# An antibody Fv against a Pseudofrankia helix-turn-helix protein

The target was an AraC/XylS-type helix-turn-helix protein from Pseudofrankia, possibly a single domain of it. Its site combined arginine-rich helices with neighboring loops.

Target sequence: MRYLLSLRMQRARTLLRDQQTTVAATAAQVGYQSDVAFTAAFRRETGSTPGTYRRAAAPSRGGGGRSLAT

Starting Fv: VH: EVKLVESGGGLGQPGGSLRLSCATSGFTFSDYDMNWARQPPGKALEWLGFIEAKKDGGTTEYSASVKGRFTISRDNSQGILYLQMNTLRAEDSATYYCARDDAGGSDYWGQGTSVTVSS VL: DVLMTQTPLSLPVSLGDQASISCRFSQSLLLDPDIVALEWYLQKSGQSPKLLIYKASNRASGVPDRFSGSGSGTDFTLKISRVEAEDLGVYYCFQSSLSPRTFGGGTKLEIK

Computed backbone of the complex, before any changes:
Amino acid sequence: MRYLLSLRMQRARTLLRDQQTTVAATAAQVGYQSDVAFTAAFRRETGSTPGTYRRAAAPSRGGGGRSLAT
Amino acid sequence: EVKLVESGGGLGQPGGSLRLSCATSGFTFSDYDMNWARQPPGKALEWLGFIEAKKDGGTTEYSASVKGRFTISRDNSQGILYLQMNTLRAEDSATYYCARDDAGGSDYWGQGTSVTVSS
Amino acid sequence: DVLMTQTPLSLPVSLGDQASISCRFSQSLLLDPDIVALEWYLQKSGQSPKLLIYKASNRASGVPDRFSGSGSGTDFTLKISRVEAEDLGVYYCFQSSLSPRTFGGGTKLEIK
Repeated sequence: MRYLLSLRMQRARTLLRDQQTTVAATAAQVGYQSDVAFTAAFRRETGSTPGTYRRAAAPSRGGGGRSLAT
Repeated sequence: EVKLVESGGGLGQPGGSLRLSCATSGFTFSDYDMNWARQPPGKALEWLGFIEAKKDGGTTEYSASVKGRFTISRDNSQGILYLQMNTLRAEDSATYYCARDDAGGSDYWGQGTSVTVSS
Repeated sequence: DVLMTQTPLSLPVSLGDQASISCRFSQSLLLDPDIVALEWYLQKSGQSPKLLIYKASNRASGVPDRFSGSGSGTDFTLKISRVEAEDLGVYYCFQSSLSPRTFGGGTKLEIK
């Protein structure tokens, strides 16, 4: 059933938009053991890599980008 | 001040190899995705590939024109981006540019380094 | 790969004219309703490309307000309200919403 996949990807989008977590941390939080598997699933669902999505979702810079929380 | 400087261009032979470098300064290199692009004389810009910052996944992607022949890598400790060009072809003759990249696009580019592959 | 078309290839103008450049795509660049990675660059003769517009409509630092970007989904436009001599050169749209990233074919803005 693709319902669980859709929920995982929706949660991943929320985490990536927030800019508080890395792609690797996002993959783990949504239940992937492998960054490669997460990236493949995300790209299939959205047409882009999680990194591309995260970059595109970041706020417009007004003199620089936001820093990640460590 | 942000600077990017490409080097390593020159003459190559068909089937040969060249390694280009992009030395960076004035910003935290490890925080940025990096692009390579090229422009043959008198022709349009062509995107070649990128390498992501670790926070963005650390992956590489390539255009179909260079996939399997070119490899992008980075040395975050020295702030240097690399393009390894193998199996060179005459159509690889171009000016090669590096650019840093983030949510605000590619705001800083190097001056370019010229590669000529003799036929 | 997404198909993209930048038009026109050549745009002759007189100084002071309004100019309009189009980029169209075979599929939507929207990743979400509010997320798009489309940029416009200007390359002057003998120079590296310079970023003008990012995220379809945001001007980069130092870019005059006579430049504006607009569009949604599959159809994007760069407008120059009053062309100046410093605006001459080749304009490129660039999308990084979808893999692989792609440049348009370019539009040469030149004097009639």

All structures were computed, and each verdict reflects a predicted interface score, not a measured affinity. Numbering runs sequentially along each chain rather than by an antibody scheme. Binder residues carry VH or VL; unmarked residues are the target's. Each round edited the best design so far, the parent, and only superior variants were carried forward.

## The CDR3 loops and their neighbors

Round 1 combined VH D101Q and VL R101F. VH Asp101 had packed against and formed a salt bridge with Arg55, while VL Arg101 lay near that same positive charge. The variant was superior by the score and became the parent. VH Gln101 still lay against Arg55, and VL Phe101 met Thr52. Relief of repulsion may have outweighed the lost bridge, though neither edit was isolated.

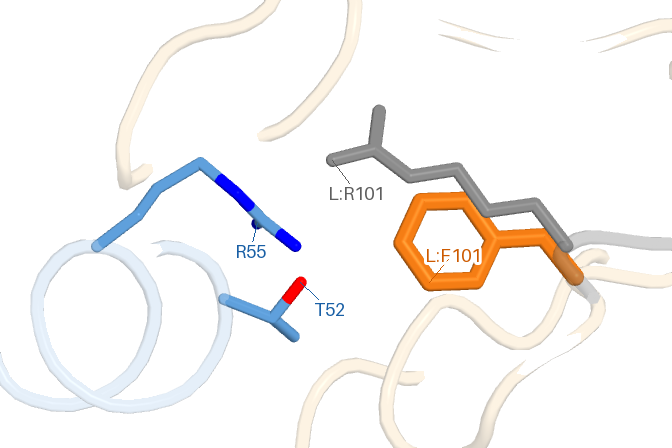
VL R101F beside Thr52 and Arg55, with the old side chain gray, the new one orange and target residues blue. These views use one predicted model apiece and draw its polar contacts as dashes; the text counts only contacts that most of the models share.

Round 2 made VL R59A, at a position without steady contact, and VL S99R, where serine shared a backbone hydrogen bond with Gly47. The pair was predicted to destabilize the complex greatly. No reliable binding arrangement emerged; a long cation near Arg43 was a plausible cause.

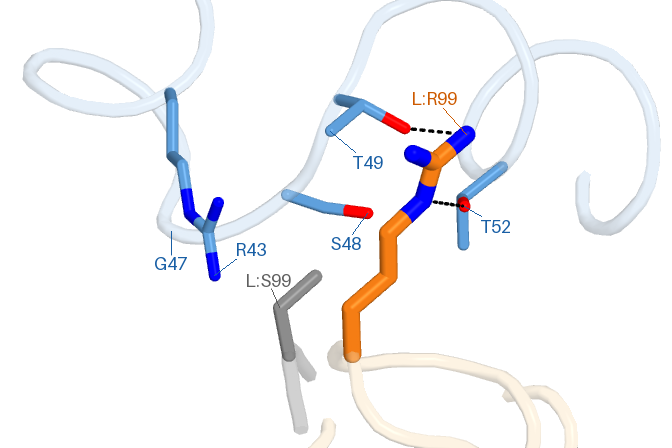
VL S99R near Arg43, Gly47 and Thr49.

In round 3, VL D32W replaced an aspartate that bridged Arg13 and Arg17 and engaged Tyr53, and VL S61L replaced a serine grazing Gly63. The score was essentially unchanged. VL Trp32 lay against Gln10 and both arginines, and VL Leu61 reached Arg66, so packing perhaps compensated for the lost charge pairing.

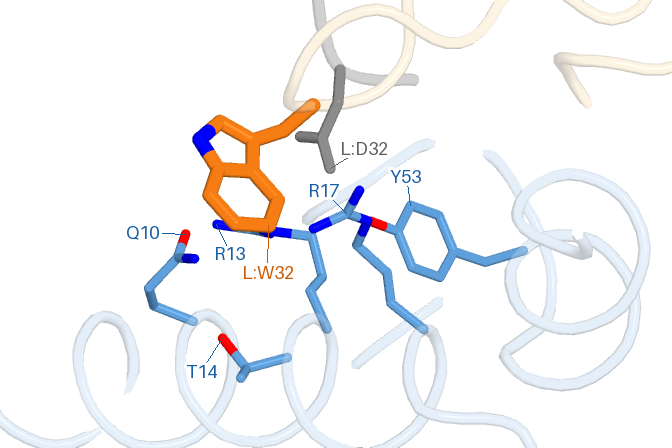
VL D32W with Gln10, Arg13, Arg17 and Tyr53.

Round 4 changed the serine bonded to Gly47 through a single edit, VL S99V. This was predicted to stabilize the complex and gave a new parent. Valine kept the backbone bond and packed against Arg43, while VL Ser97 gained a backbone bond to Ser48. A compact nonpolar group apparently suited the aliphatic stem of Arg43.

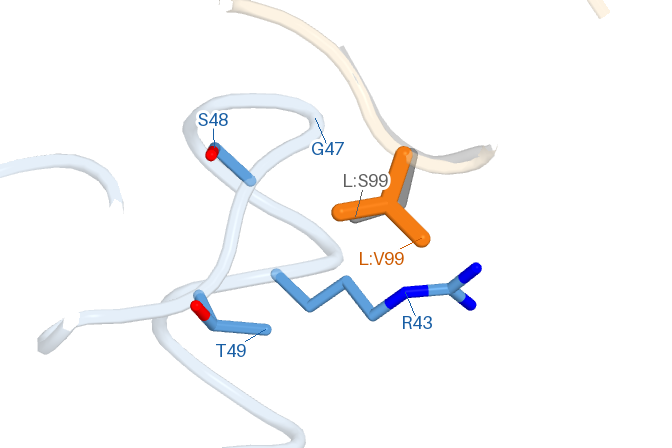
VL S99V with Arg43, Gly47 and Ser48.

Round 5 brought VH K55R, A103S and G104Y. The lysine had bonded backbone to backbone with Val23, close to Arg54; the alanine brushed Arg55 and Ala58; the glycine had no steady partner. By the score, the variant matched the parent. In a shifted pose, VH Tyr104 covered Ser60 and Arg61, and VH Arg55 packed against Arg54, where persisting like charges may have limited any gain.

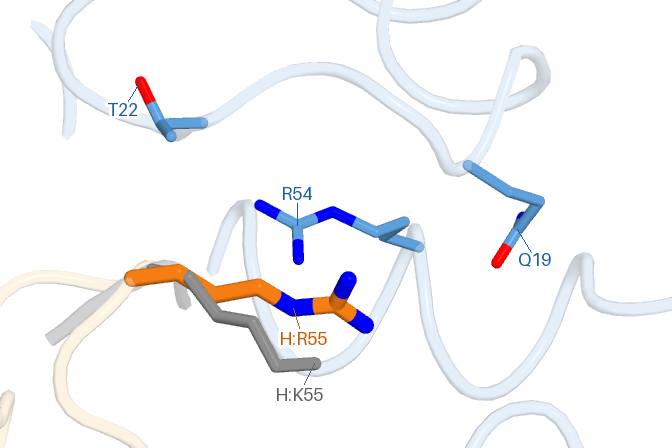
VH K55R near Thr22 and Arg54.

Round 6 rewrote CDR-L3 with VL S96G, S97R and L98Y. These positions had, respectively, skimmed Thr52 and Arg55, bonded to Ser48, and rested on Gly47. The result was far inferior by the score. VL Arg97 added a bond to the Thr46 backbone, but the pose moved and VL Ile35 left Arg17. The rebuilt loop probably fitted only at the expense of packing elsewhere.

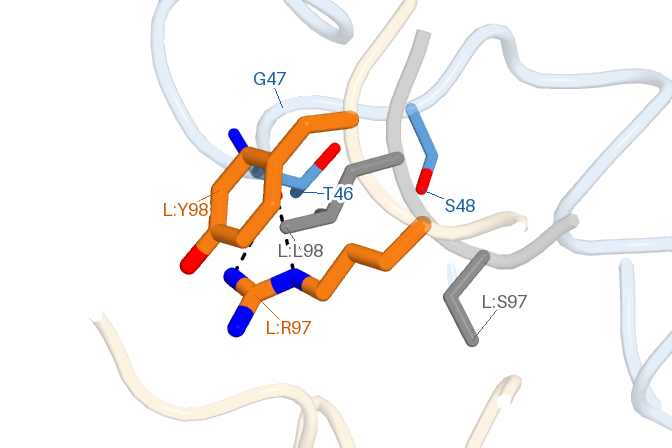
VL S97R and L98Y along Thr46, Gly47 and Ser48.

## CDR-H3 and the flanks of the site

Round 7 paired VH D102G, at an aspartate bridging Arg61, with VL S61A, at a serine lacking steady contact. The predicted effect was neutral. VH Gly102 only grazed Arg55 and VL Ala61 found no partner, suggesting that the bridge was dispensable.

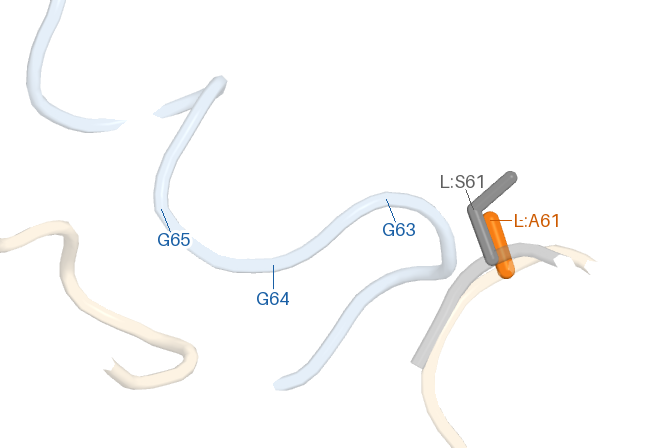
VL S61A near Gly63, Gly64 and Gly65.

Round 8 combined VH D102S, VH G104Y and VL D34G. The aspartates had bridged Arg61 and Arg17, respectively, and the glycine had no lasting contact. This variant proved superior by the score and took over as parent. VH Tyr104 packed on Ser60 and Arg61, VH Glu61 settled against Arg43, and both bridges vanished. Aromatic packing may have helped, but the same tyrosine had brought no net gain in round 5, so its companions probably mattered.

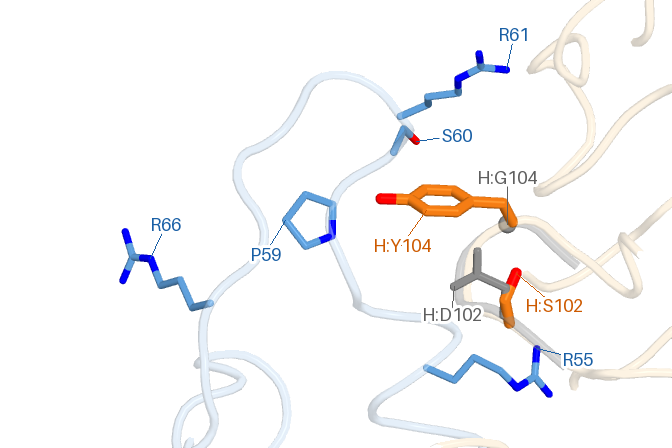
VH G104Y and D102S near Arg55, Ser60 and Arg61.

Round 9 introduced VH D56N, where aspartate lay on Gly51 and bridged Arg54, and VL A37F, where alanine scarcely met Arg55 and Ala56. Together they were predicted to destabilize the complex. VH Asn56 hydrogen-bonded to Arg54 and VL Phe37 pressed on Thr52, Arg55 and Ala56, but the pose shifted and VL Asp32 lost Tyr53. Either the missing charge or the added bulk could have been responsible.

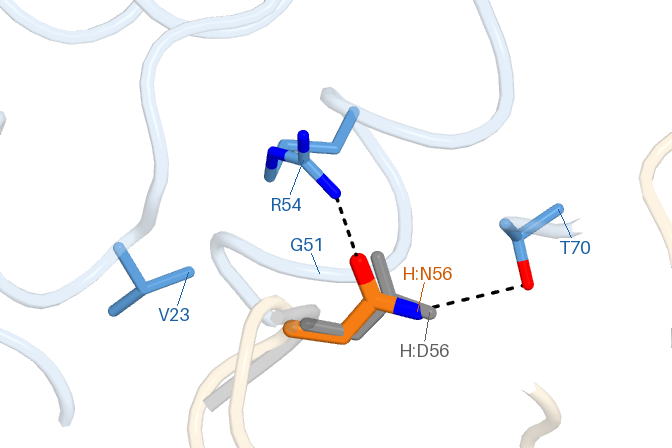
VH D56N with Gly51, Arg54 and Thr70.

Round 10 tested VH T59K alone, at a threonine in slight contact with Thr39 and Thr49. The score hardly moved. The lysine formed a salt bridge with Asp35, but the pose changed and hydrogen bonds to Val23, Thr49 and Arg54 disappeared, apparently cancelling the benefit.

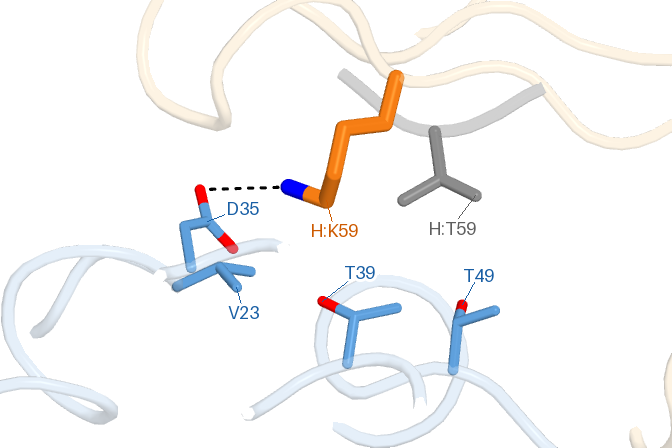
VH T59K near Asp35, Thr39 and Thr49.

Round 11 restored three starting residues with VH Q101D, VH Y104G and VL V99S. The outgoing side chains had packed on Arg55, on Ser60 and Arg61, and on Arg43, respectively. The reversion was inferior by the score. The bridge to Arg55 returned and the Gly47 bond survived, but evidently these could not replace the packing.

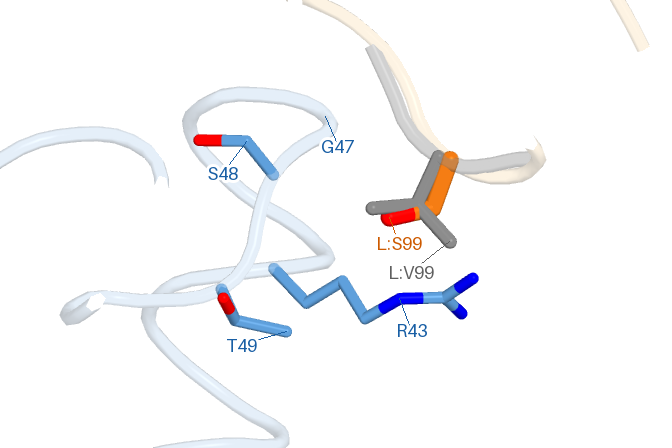
VL V99S with Arg43 and Gly47.

Round 12 made VL A37W, S97T and V99Y. The alanine had brushed Arg55 and Ala56, the serine bonded to Ser48, and the valine engaged Arg43 and Gly47. A large destabilization was predicted. The model found no dependable pose, perhaps because two large rings had replaced small residues in tight quarters.

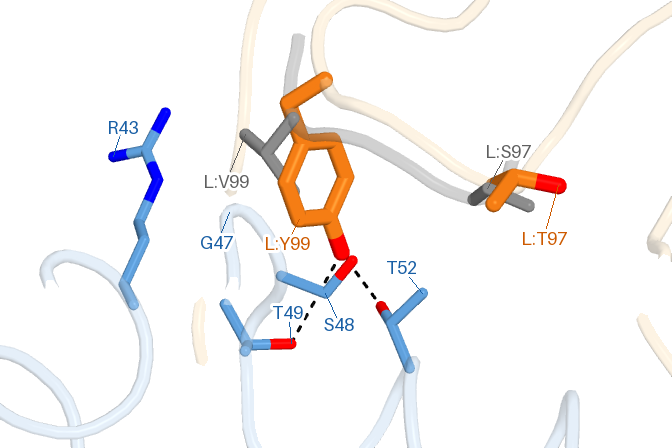
VL V99Y and S97T near Arg43, Gly47 and Ser48.

## The segment from Tyr53 to Arg61

Round 13 combined VH A103F, VL L31F and VL N58R. The alanine had lightly touched Arg55 and Ala58, the leucine lay on Tyr53, and the asparagine skimmed Ser60. By the score, this design was inferior. All three replacements packed against the target, with VH Phe103 reaching Arg66 and Ser67. However, the pose shifted, and VH Tyr104 and VL Tyr54 both lost Arg61, so the bulk seemingly displaced useful contacts.

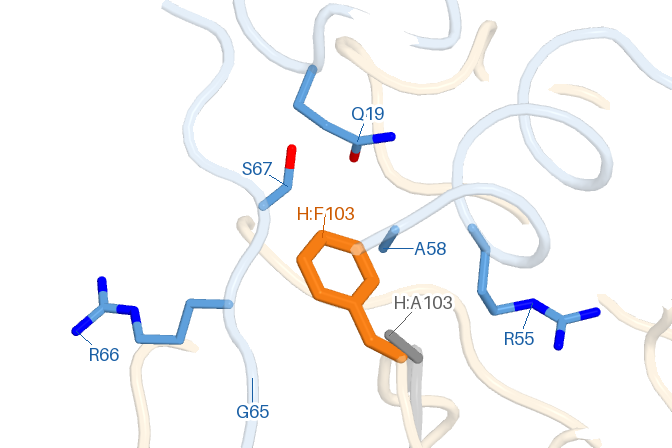
VH A103F near Arg55, Ala58, Arg66 and Ser67.

Round 14 applied VL K55M and S96E. The lysine had hydrogen-bonded to the backbones of Ala56 and Ala58, and the serine's backbone to Arg55. The edits were predicted to destabilize the complex severely. VL Glu96 bridged Arg55 and VL Met55 lay on Pro59 in an altered pose. Methionine's side chain cannot donate hydrogen bonds, which may explain part of the loss.

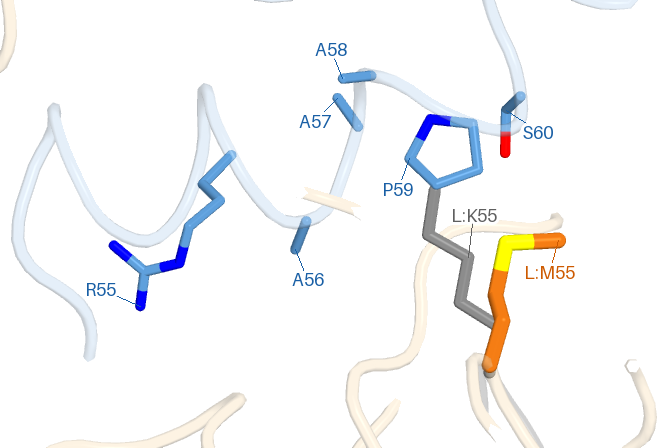
VL K55M beside Ala56, Ala58 and Pro59.

Round 15 comprised VH F50Y, VH Y104H and VL S97T. The phenylalanine had grazed Thr49 and Thr52, the tyrosine covered Ser60 and Arg61, and the serine bonded to Ser48. The outcome was inferior by the score. VH Tyr50 bonded to both threonines, VH His104 bonded to the backbones of Pro59 and Ser60, and VL Thr97 kept Ser48. These polar contacts possibly failed to repay the lost hold on Arg61.

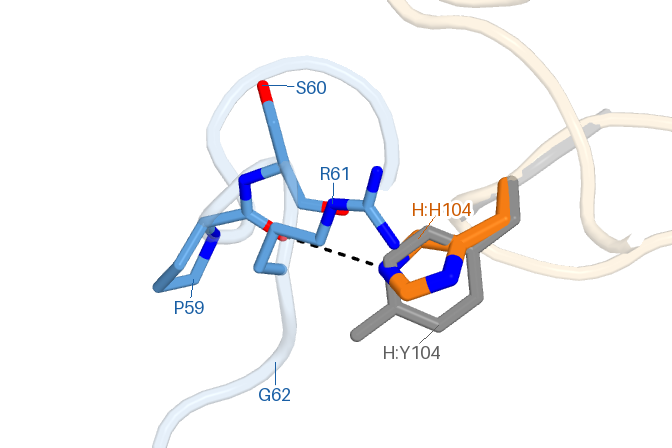
VH Y104H with Pro59, Ser60 and Arg61.

Round 16 made VL I35H, S97D and F101V. The isoleucine had nestled among Arg17, Tyr53, Ala56 and Ala57, the serine bonded to Ser48, and the phenylalanine rested on Thr52. The variant scored as far inferior. No trustworthy pose remained to explain this, although disrupted nonpolar packing was a reasonable suspect.

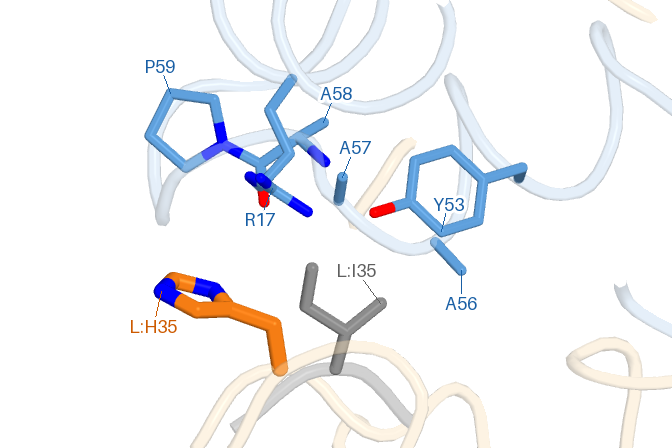
VL I35H among Arg17, Tyr53, Ala56 and Ala57.

In round 17, VH S102E replaced a serine brushing Arg55, and VL K55I replaced the lysine bonded to Ala56 and Ala58. The prediction was a destabilized complex. VH Glu102 formed no salt bridge, and VL Ile55 merely skimmed Ala58 and Ser60. As in round 14, losing the lysine's hydrogen bonds was a likely contributor.

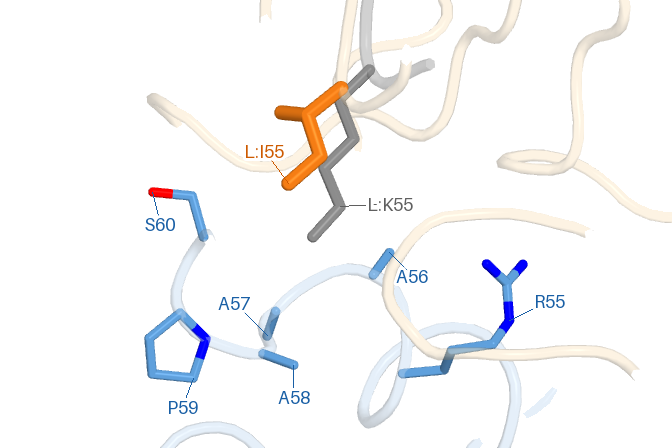
VL K55I beside Ala56, Ala58 and Ser60.

Round 18 tried VL N58D, at the asparagine that grazed Ser60. The score stayed level with the parent's. Aspartate hydrogen-bonded to Ser60, while VL Lys55 stopped packing on Ala56, apparently an even exchange.

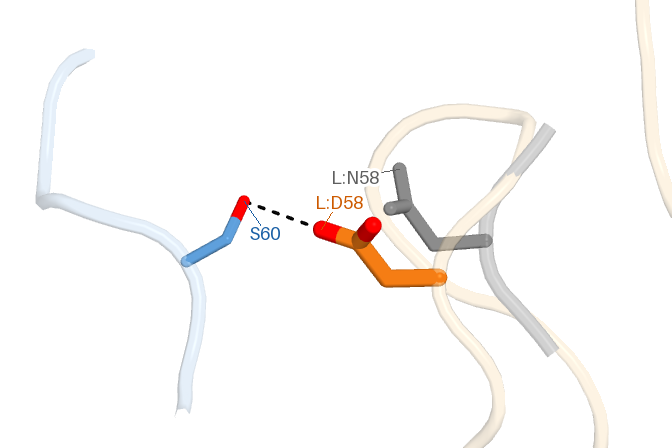
VL N58D beside Ser60.

## The assembled interface

The best design came from round 8 and carried VH D101Q, D102S and G104Y with VL D34G, S99V and R101F. It was far superior to the start by the score, with a confidently predicted interface.

Final Fv: VH: EVKLVESGGGLGQPGGSLRLSCATSGFTFSDYDMNWARQPPGKALEWLGFIEAKKDGGTTEYSASVKGRFTISRDNSQGILYLQMNTLRAEDSATYYCARQSAYGSDYWGQGTSVTVSS VL: DVLMTQTPLSLPVSLGDQASISCRFSQSLLLDPGIVALEWYLQKSGQSPKLLIYKASNRASGVPDRFSGSGSGTDFTLKISRVEAEDLGVYYCFQSSLVPFTFGGGTKLEIK

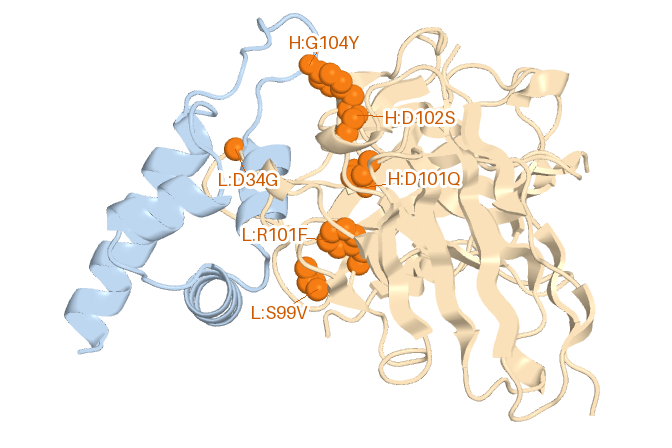
The final complex, with the target pale blue, the binder pale orange and side chains changed from the start as orange spheres.

The predictions favored packing against this target's arginines as well as pairing with their charges. Compact VL Val99 on Arg43 had the only benefit shown by a single edit. Support for neutral VH Gln101 on Arg55, aromatic VH Tyr104 on Ser60 and Arg61, and VL Phe101 on Thr52 came from combinations.

The favored design also kept nonpolar VL Leu31 and VL Ile35 around Tyr53, and VL Lys55 as a donor to the Ala56 and Ala58 backbones. Acids remained at VH Asp56, VH Glu61 and VL Asp32, facing Arg54, Arg43 and the Arg13–Arg17 pair, although the last appeared replaceable. CDR-L3 supplied backbone bonds to Gly47, Ser48 and Arg55.

On evidence from combined edits, the predictions argued against bulk at VL 37 and VL 99, arginine in CDR-L3, and nonpolar replacements for VL Lys55. They gave little reward for new salt bridges or hydrogen bonds that cost established contacts.